Scientist: How does a small binder grip a surface where exposed aromatic rings sit among both acidic and basic side chains? The target is the fluorescence recovery protein of an Acidobacteriota bacterium, and the binder is a helical miniprotein of 91 residues.

Target sequence: MPSLASGPGRGYDAAANLKWSSAEKAIARKAFDQALQRELEAVMTETKKRAAKIQRASDLWDLEHYLTGRRSQIDQQFDYRYSVLIQVFSDLVHGGRLSEQELQGLDEDKLGLIRHYAAFLVADSC

Starting binder: MSALDELAIATYALGGIYLATGDERMIPELARAILEIAEKHGMGPDKAERRANFIAFLLGREVNEEATRRYRRFMREVRRELERLLRERAQ

Computed backbone of the complex, before any changes:
């Protein structure tokens, strides 16, 4: 059995322990907040559409289920810890809530991983 | 041990066996491991799967593009199995 220390530890540890300069932290915070704002605006837009179409009581409970699901999704997706931020940004780029351009200024060790993992996610969706 | 460390160990061990042997039993085994690790750490199972998927990407990347493609396909099947397990628990 391969061990983490002798096998995949280099890539896993390297990604989890990437150093983020002050300048990179500022870029990351801004990009993260912008993506979150876009996600919340999307929820608000869909909520207004659903609210306008309420005709029976079950529509209320459908809207409640929608909001509960989106809150849970957002809480899981928007995790601001540097050890996981590469994965978070890749998910956001893949989902269209963030552009790679908004991450310009990050060193290539981060941008390269984000770009390649976002491409990995595209192929995964078939 | 952190959730990320546990996910890395499970993905490395079970993914490695799958790539070496083609043993499809690793698919449900990793799906179950992801769910168990998520519950242990109070993490949503979708989040745990996304962490494992990123780990699998890193594992394939360390080898070559073919390994990356094989890890991607493996993790797709793991995600499908995890979704099945979650549906069963919702019953």
């Amino acid at each position: 059995m391969p061990s983490l220390a002798s096998g995949p530890g280099r890539g896993y540890d390297a990604a989890a322990n990437l150093k983020w300069s002050s300048a990179e932290k500022a870029i990351a915070r801004k990009a993260f907040d912008q993506a979150l704002q876009r996600e919340l605006e999307a929820v608000m837009t869909e909520t207004k559409k659903r609210a306008a179409k309420i005709q029976r009581a079950s529509d209320l409970w459908d809207l409640e289920h929608y909001l509960t699901g989106r809150r849970s999704q957002i809480d899981q997706q928007f995790d601001y810890r540097y050890s996981v931020l590469i994965q978070v940004f890749s998910d956001l780029v893949h989902g269209g809530r963030l552009s790679e351009q908004e991450l310009q200024g990050l060193d290539e060790d981060k941008l390269g991983l984000i770009r390649h993992y976002a491409a990995f996610l595209v192929a995964d969706s078939c | 041990m952190s959730a990320l460390d546990e996910l890395a160990i499970a993905t490395y061990a079970l993914g490695g066996i799958y790539l070496a042997t083609g043993d499809e039993r690793m698919i449900p085994e990793l799906a179950r491991a992801i769910l168990e690790i998520a519950e242990k750490h109070g993490m949503g199972p979708d989040k745990a799967e996304r962490r494992a998927n990123f780990i699998a990407f890193l594992l394939g990347r360390e080898v070559n593009e073919e390994a990356t493609r094989r890890y991607r396909r493996f993790m797709r099947e793991v995600r499908r199995e995890l979704e099945r397990l979650l549906r069963e628990r919702a019953q």

Colleague: It has to cover the rings while giving polar groups suitable partners. At the start, the binder's third helix lies against target Tyr117 and Phe120, flanked by its first helix at target Tyr12 and its fourth at target Asp124. Every structure and outcome here is computed, with no measured affinity behind it.

Scientist: Does predicted binding get worse or better with Asn53Lys and Phe54Tyr?

Colleague: Better, most likely, and this variant becomes the current lead. In the third helix, Lys53 trades a hydrogen bond to target Tyr117 for a salt bridge with target Asp124 and contact with target Phe120 and Leu121. Lysine's greasy stem and charged tip suit that mixed patch. Tyr54 keeps most of phenylalanine's contacts, though neither mutation is tested alone.

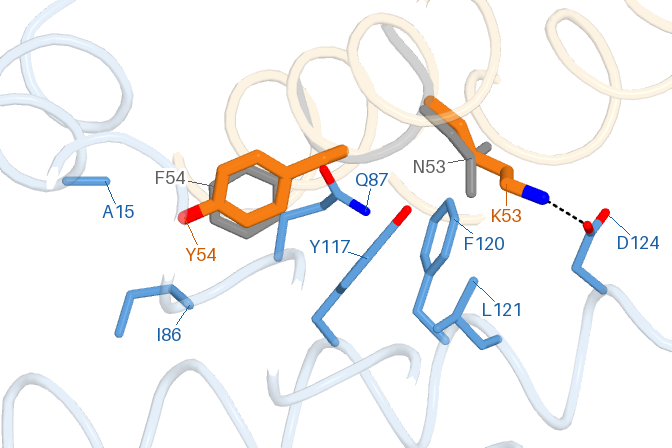
Asn53Lys and Phe54Tyr near target Tyr117, Phe120 and Asp124, with old side chains gray, new ones orange and target residues blue. The close-ups each come from a single predicted structure, whose polar contacts are dashed; some don't hold up in repeat predictions, and the text doesn't count them.

Scientist: Do Leu4Arg, Arg25Asp and Gly44Asp weaken or strengthen the association?

Colleague: They are predicted to weaken it. In the first helix, Arg4 adds hydrogen bonding to target Tyr12, while loop residue Asp44 meets target Gln76 and position 25 stays off the interface. However, binder Arg50 loses its salt bridge to target Asp91, which may outweigh the gains.

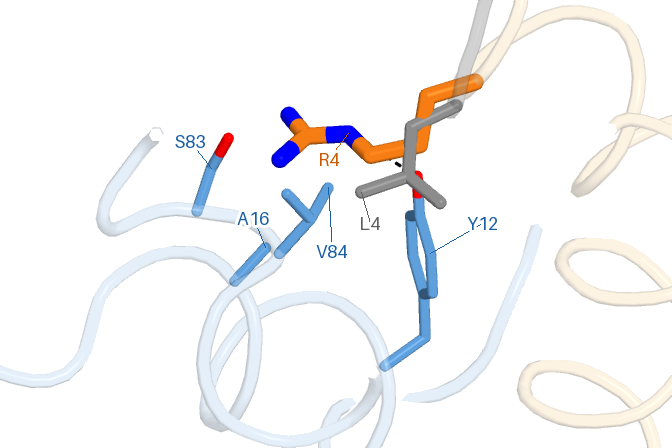
Leu4Arg beside target Tyr12, Ser83 and Val84.

Scientist: Where does Leu4Arg with Gly16Asp land relative to the current lead?

Colleague: Below it, in the predictions. Arg4 hydrogen-bonds to target Tyr12 and Ser83, where leucine simply rested against the ring, and position 16 has no lasting target contact. The contacts don't explain the decline.

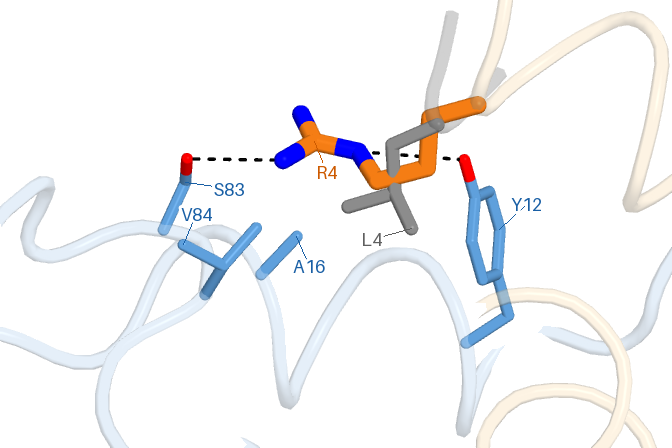
Leu4Arg with target Tyr12, Ala16 and Ser83.

Scientist: Is binding worse or better with Gly16Asp and Thr68Leu?

Colleague: Most likely neither. In the fourth helix, Leu68 leans on target Phe120 as threonine does, so a greasier side chain seems to add little. Asp16 appears tolerated, which casts suspicion on Arg4 in the previous variant.

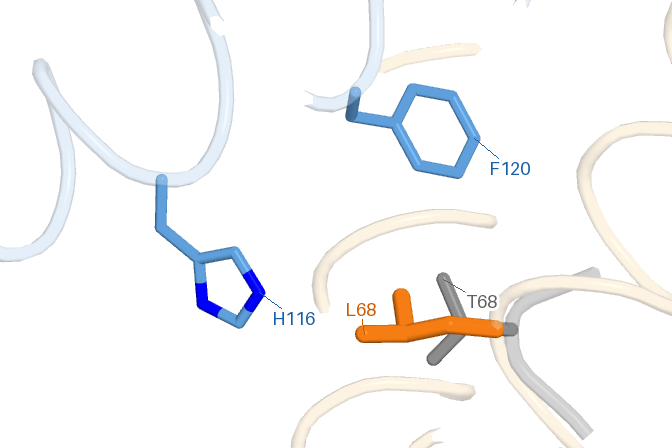
Thr68Leu beside target His116 and Phe120.

Scientist: Do Leu4Arg, Gly16Asp and Ala33Thr weaken or strengthen the association?

Colleague: They weaken it, by prediction. Arg4 still sits against target Tyr12, adding a backbone hydrogen bond, and the other positions stay clear of the target. Perhaps arginine's charge is poorly accommodated in this lead, with binder Arg51 and target Arg81 in the same region.

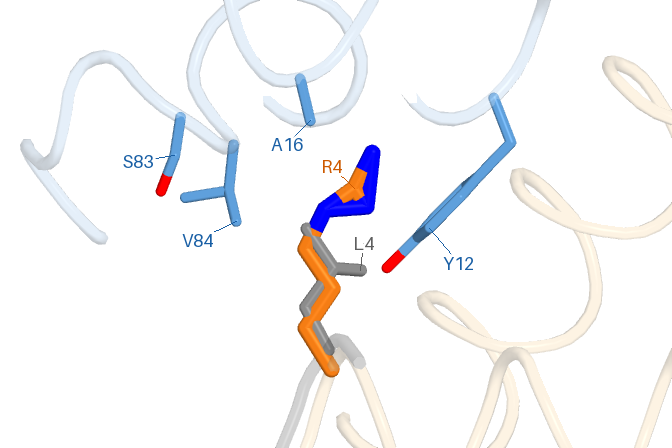
Leu4Arg near target Tyr12 and Val84.

Scientist: Where do the binder mutations Tyr12Arg and Glu62Asp land?

Colleague: On par with the current lead, as modelled. Arg12 keeps contact with target Pro8 but loses Gly7. Asp62 hydrogen-bonds to the backbone of target Gly11, whereas glutamate reaches that of Arg10. This edge of the site seems accommodating.

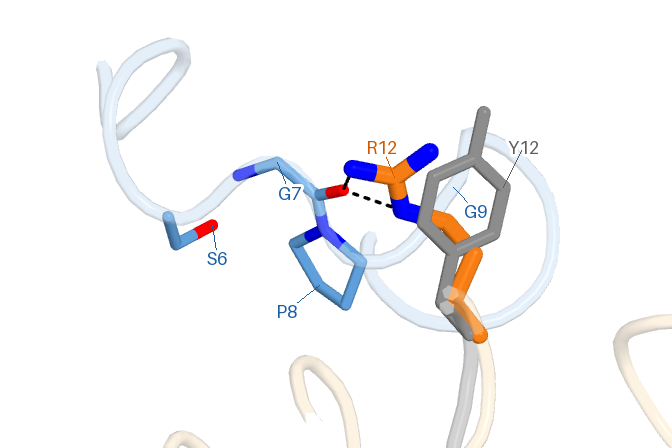
Binder Tyr12Arg beside target Gly7, Pro8 and Gly9.

Scientist: Does binding get worse or better with Phe57Ile and Arg76Lys?

Colleague: Much worse, most likely, with no reliable bound arrangement emerging. In the lead, Phe57 nestles among target His116, Tyr117 and Phe120, and Arg76 pairs with target Asp124. Lysine keeps the charge, so I suspect the loss of the broad ring, but the two effects aren't separated.

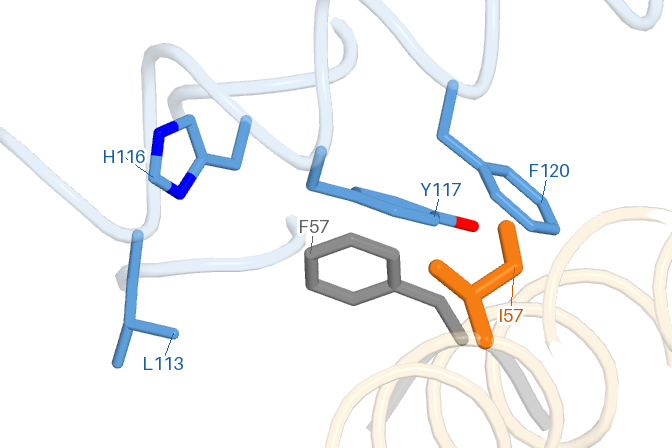
Phe57Ile, overlaid on the earlier design's pose, with target His116, Tyr117 and Phe120.

Scientist: Do Tyr54Phe, Arg61Lys and Asn64Asp weaken or strengthen the association?

Colleague: They are expected to do neither. Phe54 retains contact with target Ile86, Gln87 and Tyr117 and regains Ala15, suggesting the hydroxyl is dispensable. Lys61 lies against target Leu113 and His116 without arginine's hydrogen bond, and loop residue 64 stays out of contact.

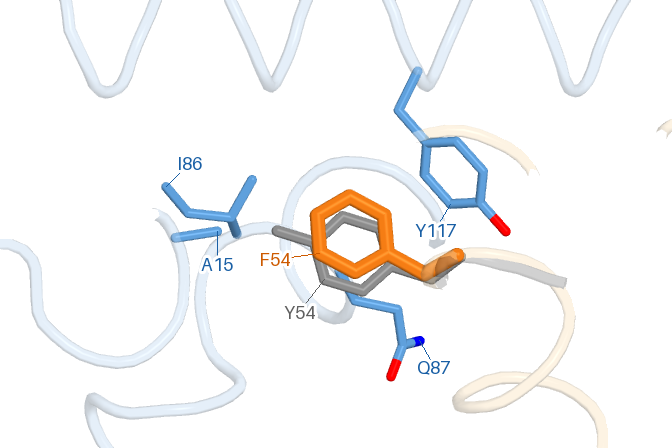
Tyr54Phe among target Ala15, Ile86, Gln87 and Tyr117.

Scientist: Where does the variant with Ile9Val and Arg51Gln land?

Colleague: Below the current lead, by prediction. Position 9 only grazes target Pro8 either way. Arg51, in the third helix, has a salt bridge with target Asp79, a hydrogen bond to Gln87 and contact with Val84. Glutamine merely brushes them, and giving those up with nothing in return is the likely cost.

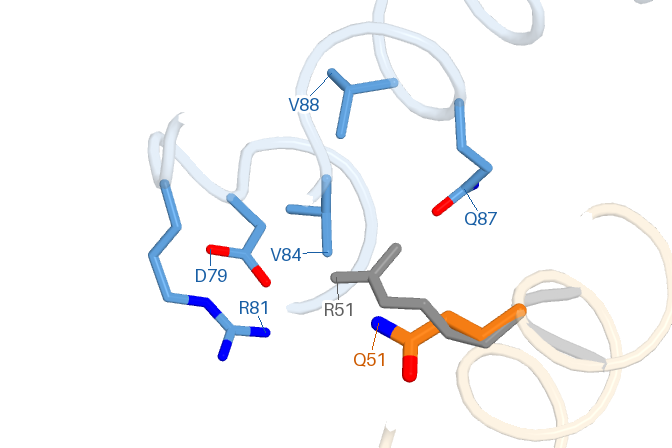
Arg51Gln near target Asp79, Arg81, Val84 and Gln87.

Scientist: Is binding worse or better with Ala8Ile, Arg51Val and Lys53Tyr?

Colleague: Far worse, most likely, and the binder can't be placed with confidence. Neither Val51 nor Tyr53 can form the lead's salt bridges to target Asp79 and Asp124. Isoleucine may also crowd target Pro8 and Tyr12, where alanine fits. Any of these could contribute.

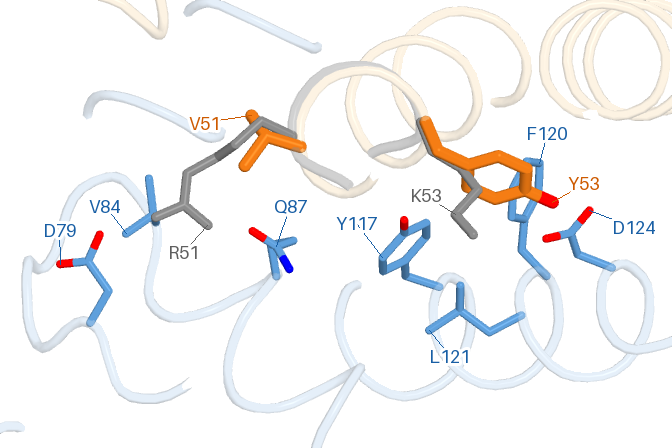
Lys53Tyr and Arg51Val, overlaid on the earlier design's pose, near target Asp79, Phe120 and Asp124.

Scientist: Do Phe57Tyr, Leu58Pro and Arg72Glu weaken or strengthen the association?

Colleague: They weaken it sharply in the predictions, leaving no dependable complex. Proline replaces a leucine touching target Ala15 and probably disrupts the third helix. Glu72 puts a negative charge where arginine lies against target Asp124. In that company, the added hydroxyl at 57 can't be judged.

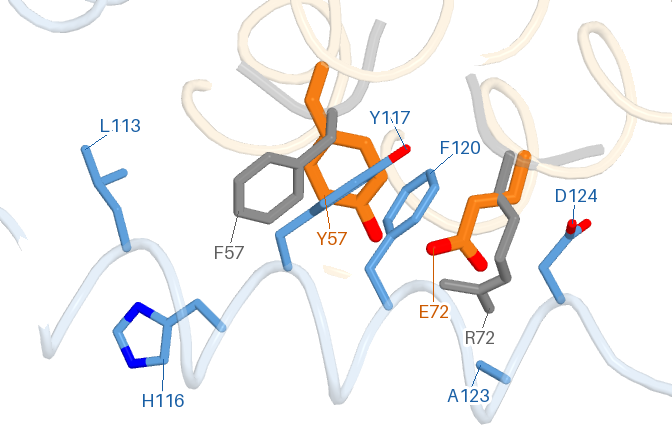
Phe57Tyr and Arg72Glu, overlaid on the earlier design's pose, near target Tyr117, Phe120 and Asp124.

Scientist: Where do Arg50Phe, Tyr54Lys and Phe57Ala land?

Colleague: Far below the current lead, with no trustworthy docking predicted. Both rings that meet target Tyr117 are gone, along with the charge that pairs with target Asp91. A charged lysine and a small alanine are presumably poor cover for this largely hydrophobic center.

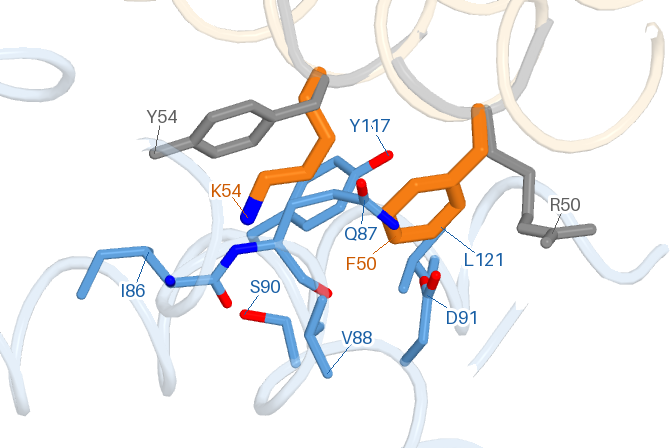
Tyr54Lys and Arg50Phe, overlaid on the earlier design's pose, near target Ile86, Asp91 and Tyr117.

Scientist: Does binding get worse or better with Lys53Asn, Leu59Met and Arg72Val?

Colleague: Worse, most likely. Asn53 recovers its hydrogen bond to target Tyr117 but gives up lysine's salt bridge and hydrophobic contacts. Val72 no longer reaches target Ala123, and Met59 loses a faint touch on target Pro8. Removing positive charge around target Asp124 is a plausible cause.

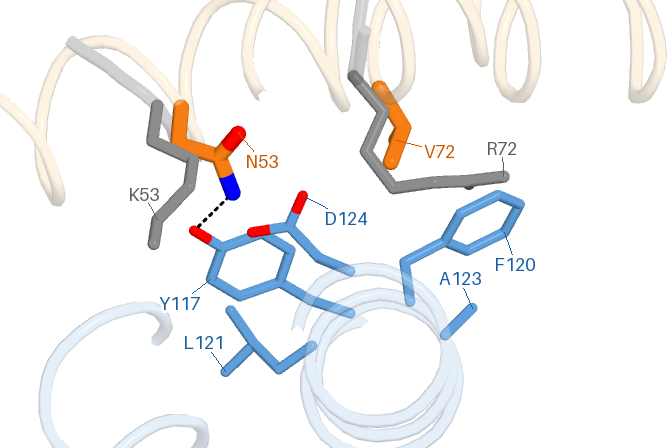
Lys53Asn and Arg72Val near target Tyr117, Phe120 and Asp124.

Scientist: Do Arg50Asn and Arg72Tyr weaken or strengthen the association?

Colleague: They are predicted to weaken it greatly. Asn50 swaps the salt bridge with target Asp91 for a backbone hydrogen bond with Gln87. Tyr72 touches target Phe120 and hydrogen-bonds to Asp124, but binder Lys53 loses its hold on both and on Leu121. The bulky ring may be displacing it.

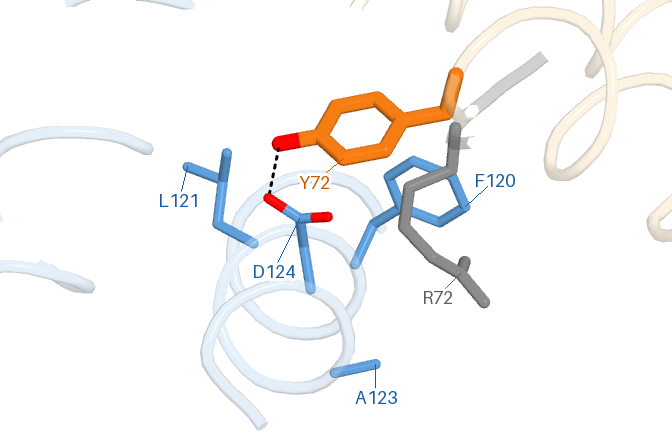
Arg72Tyr beside target Phe120, Leu121 and Asp124.

Scientist: Where do Ile9Asp and Arg50Leu land?

Colleague: Below the current lead, as computed. Asp9 gains a salt bridge with target Arg10, while Leu50 forfeits the one with target Asp91. The first helix also seems to shift, since binder Leu4 and Asp5 lose interactions with target Tyr12. The new ion pair apparently doesn't cover those losses.

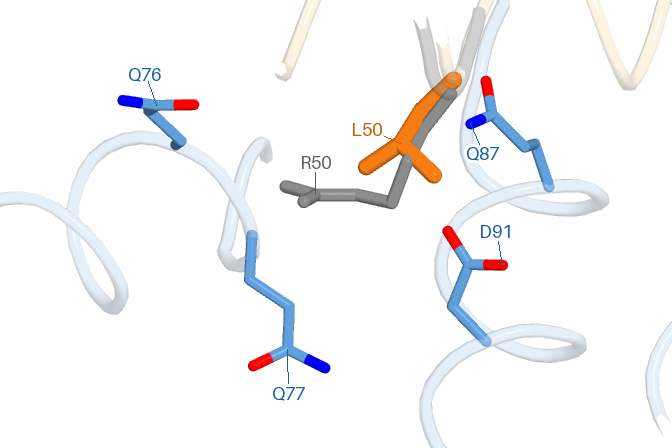
Arg50Leu near target Gln76, Gln87 and Asp91.

Scientist: Is binding worse or better with Leu4Arg, Gly44Asp and Arg51Asp?

Colleague: Better, most likely, so this becomes the current lead. Asp51 keeps a hydrogen bond to target Gln87 and removes a positive charge near target Arg81. Arg4 still touches target Tyr12 but now reaches Val84 and Gln87, both contacts of the old Arg51. Asp44 hydrogen-bonds to target Gln76, as does binder Arg50. The design improves even though positions 47 and 51 lose their salt bridges to target Asp79.

Leu4Arg and Gly44Asp fared worse earlier, with Arg51 in place. My inference is that the short, acidic Asp51 offers Arg4 room and a friendlier charge, although no variant tests it alone.

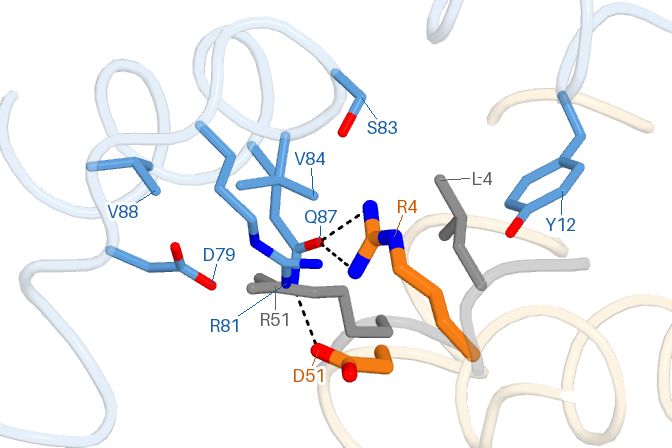
Arg51Asp and Leu4Arg around target Tyr12, Arg81, Val84 and Gln87.

Scientist: Do Gly16Asp, Arg25Asp and Thr68Leu weaken or strengthen the association?

Colleague: Neither, by prediction, so the current lead stays. Leu68 touches target His116 as well as Phe120, without evident benefit, and positions 16 and 25 remain away from the target.

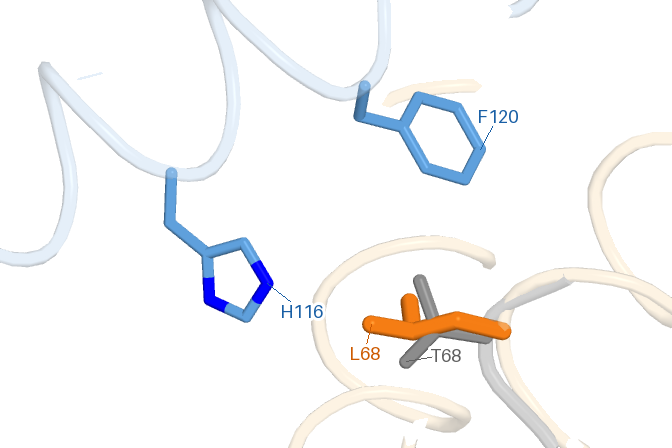
Thr68Leu against target His116 and Phe120.

Scientist: Where do Arg61Ile and Arg72Pro land?

Colleague: Below the current lead, in the predictions. Ile61 loses contact with target Leu113 and the hydrogen bond to His116. Pro72 keeps only target Phe120, letting go of Ala123 and Asp124. It may also distort the fourth helix, where binder Glu65 and Thr68 lose contacts.

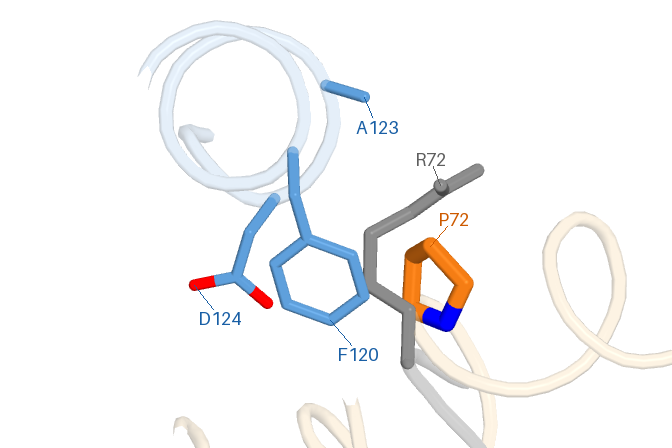
Arg72Pro near target Phe120, Ala123 and Asp124.

Scientist: Which design comes out best overall?

Colleague: The one carrying Leu4Arg, Gly44Asp, Arg51Asp, Asn53Lys and Phe54Tyr. It is predicted to bind far better than the start, with a confidently modelled interface.

Final binder: MSARDELAIATYALGGIYLATGDERMIPELARAILEIAEKHGMDPDKAERDAKYIAFLLGREVNEEATRRYRRFMREVRRELERLLRERAQ

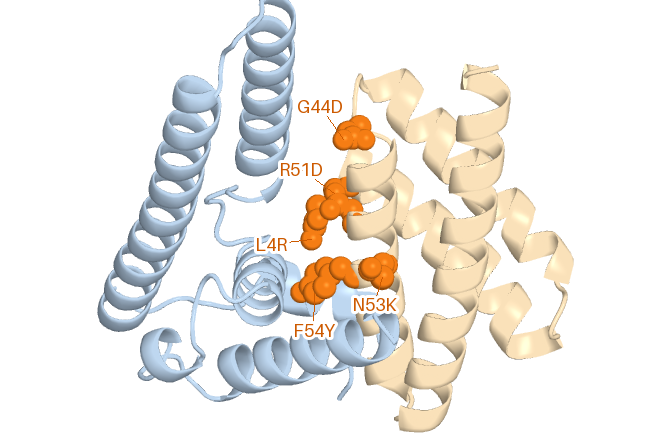
The final complex, with the target pale blue, the binder pale orange and side chains that differ from the start as orange spheres.

Scientist: So what does this target want from a binder?

Colleague: The predictions favor an aromatic center on the third helix: phenylalanine or tyrosine at 54 against target Ile86, Gln87 and Tyr117, and phenylalanine at 57 among target His116, Tyr117 and Phe120. Around target Phe120 and Asp124, they favor long, positive side chains such as Lys53 and Arg72, supported by Arg76 and Arg79. Arginine or lysine suits 61. Near target Tyr12 and Gln87, Arg4 is favored in company with Asp51, while Asp44 and Arg50 engage target Gln76.

They disfavor variants that strip the central rings, put proline in the contacting helices, replace Arg50 or Arg72, or introduce Arg4 while Arg51 remains. Since these mutations come in groups, the evidence is firmer for combinations than for any single residue.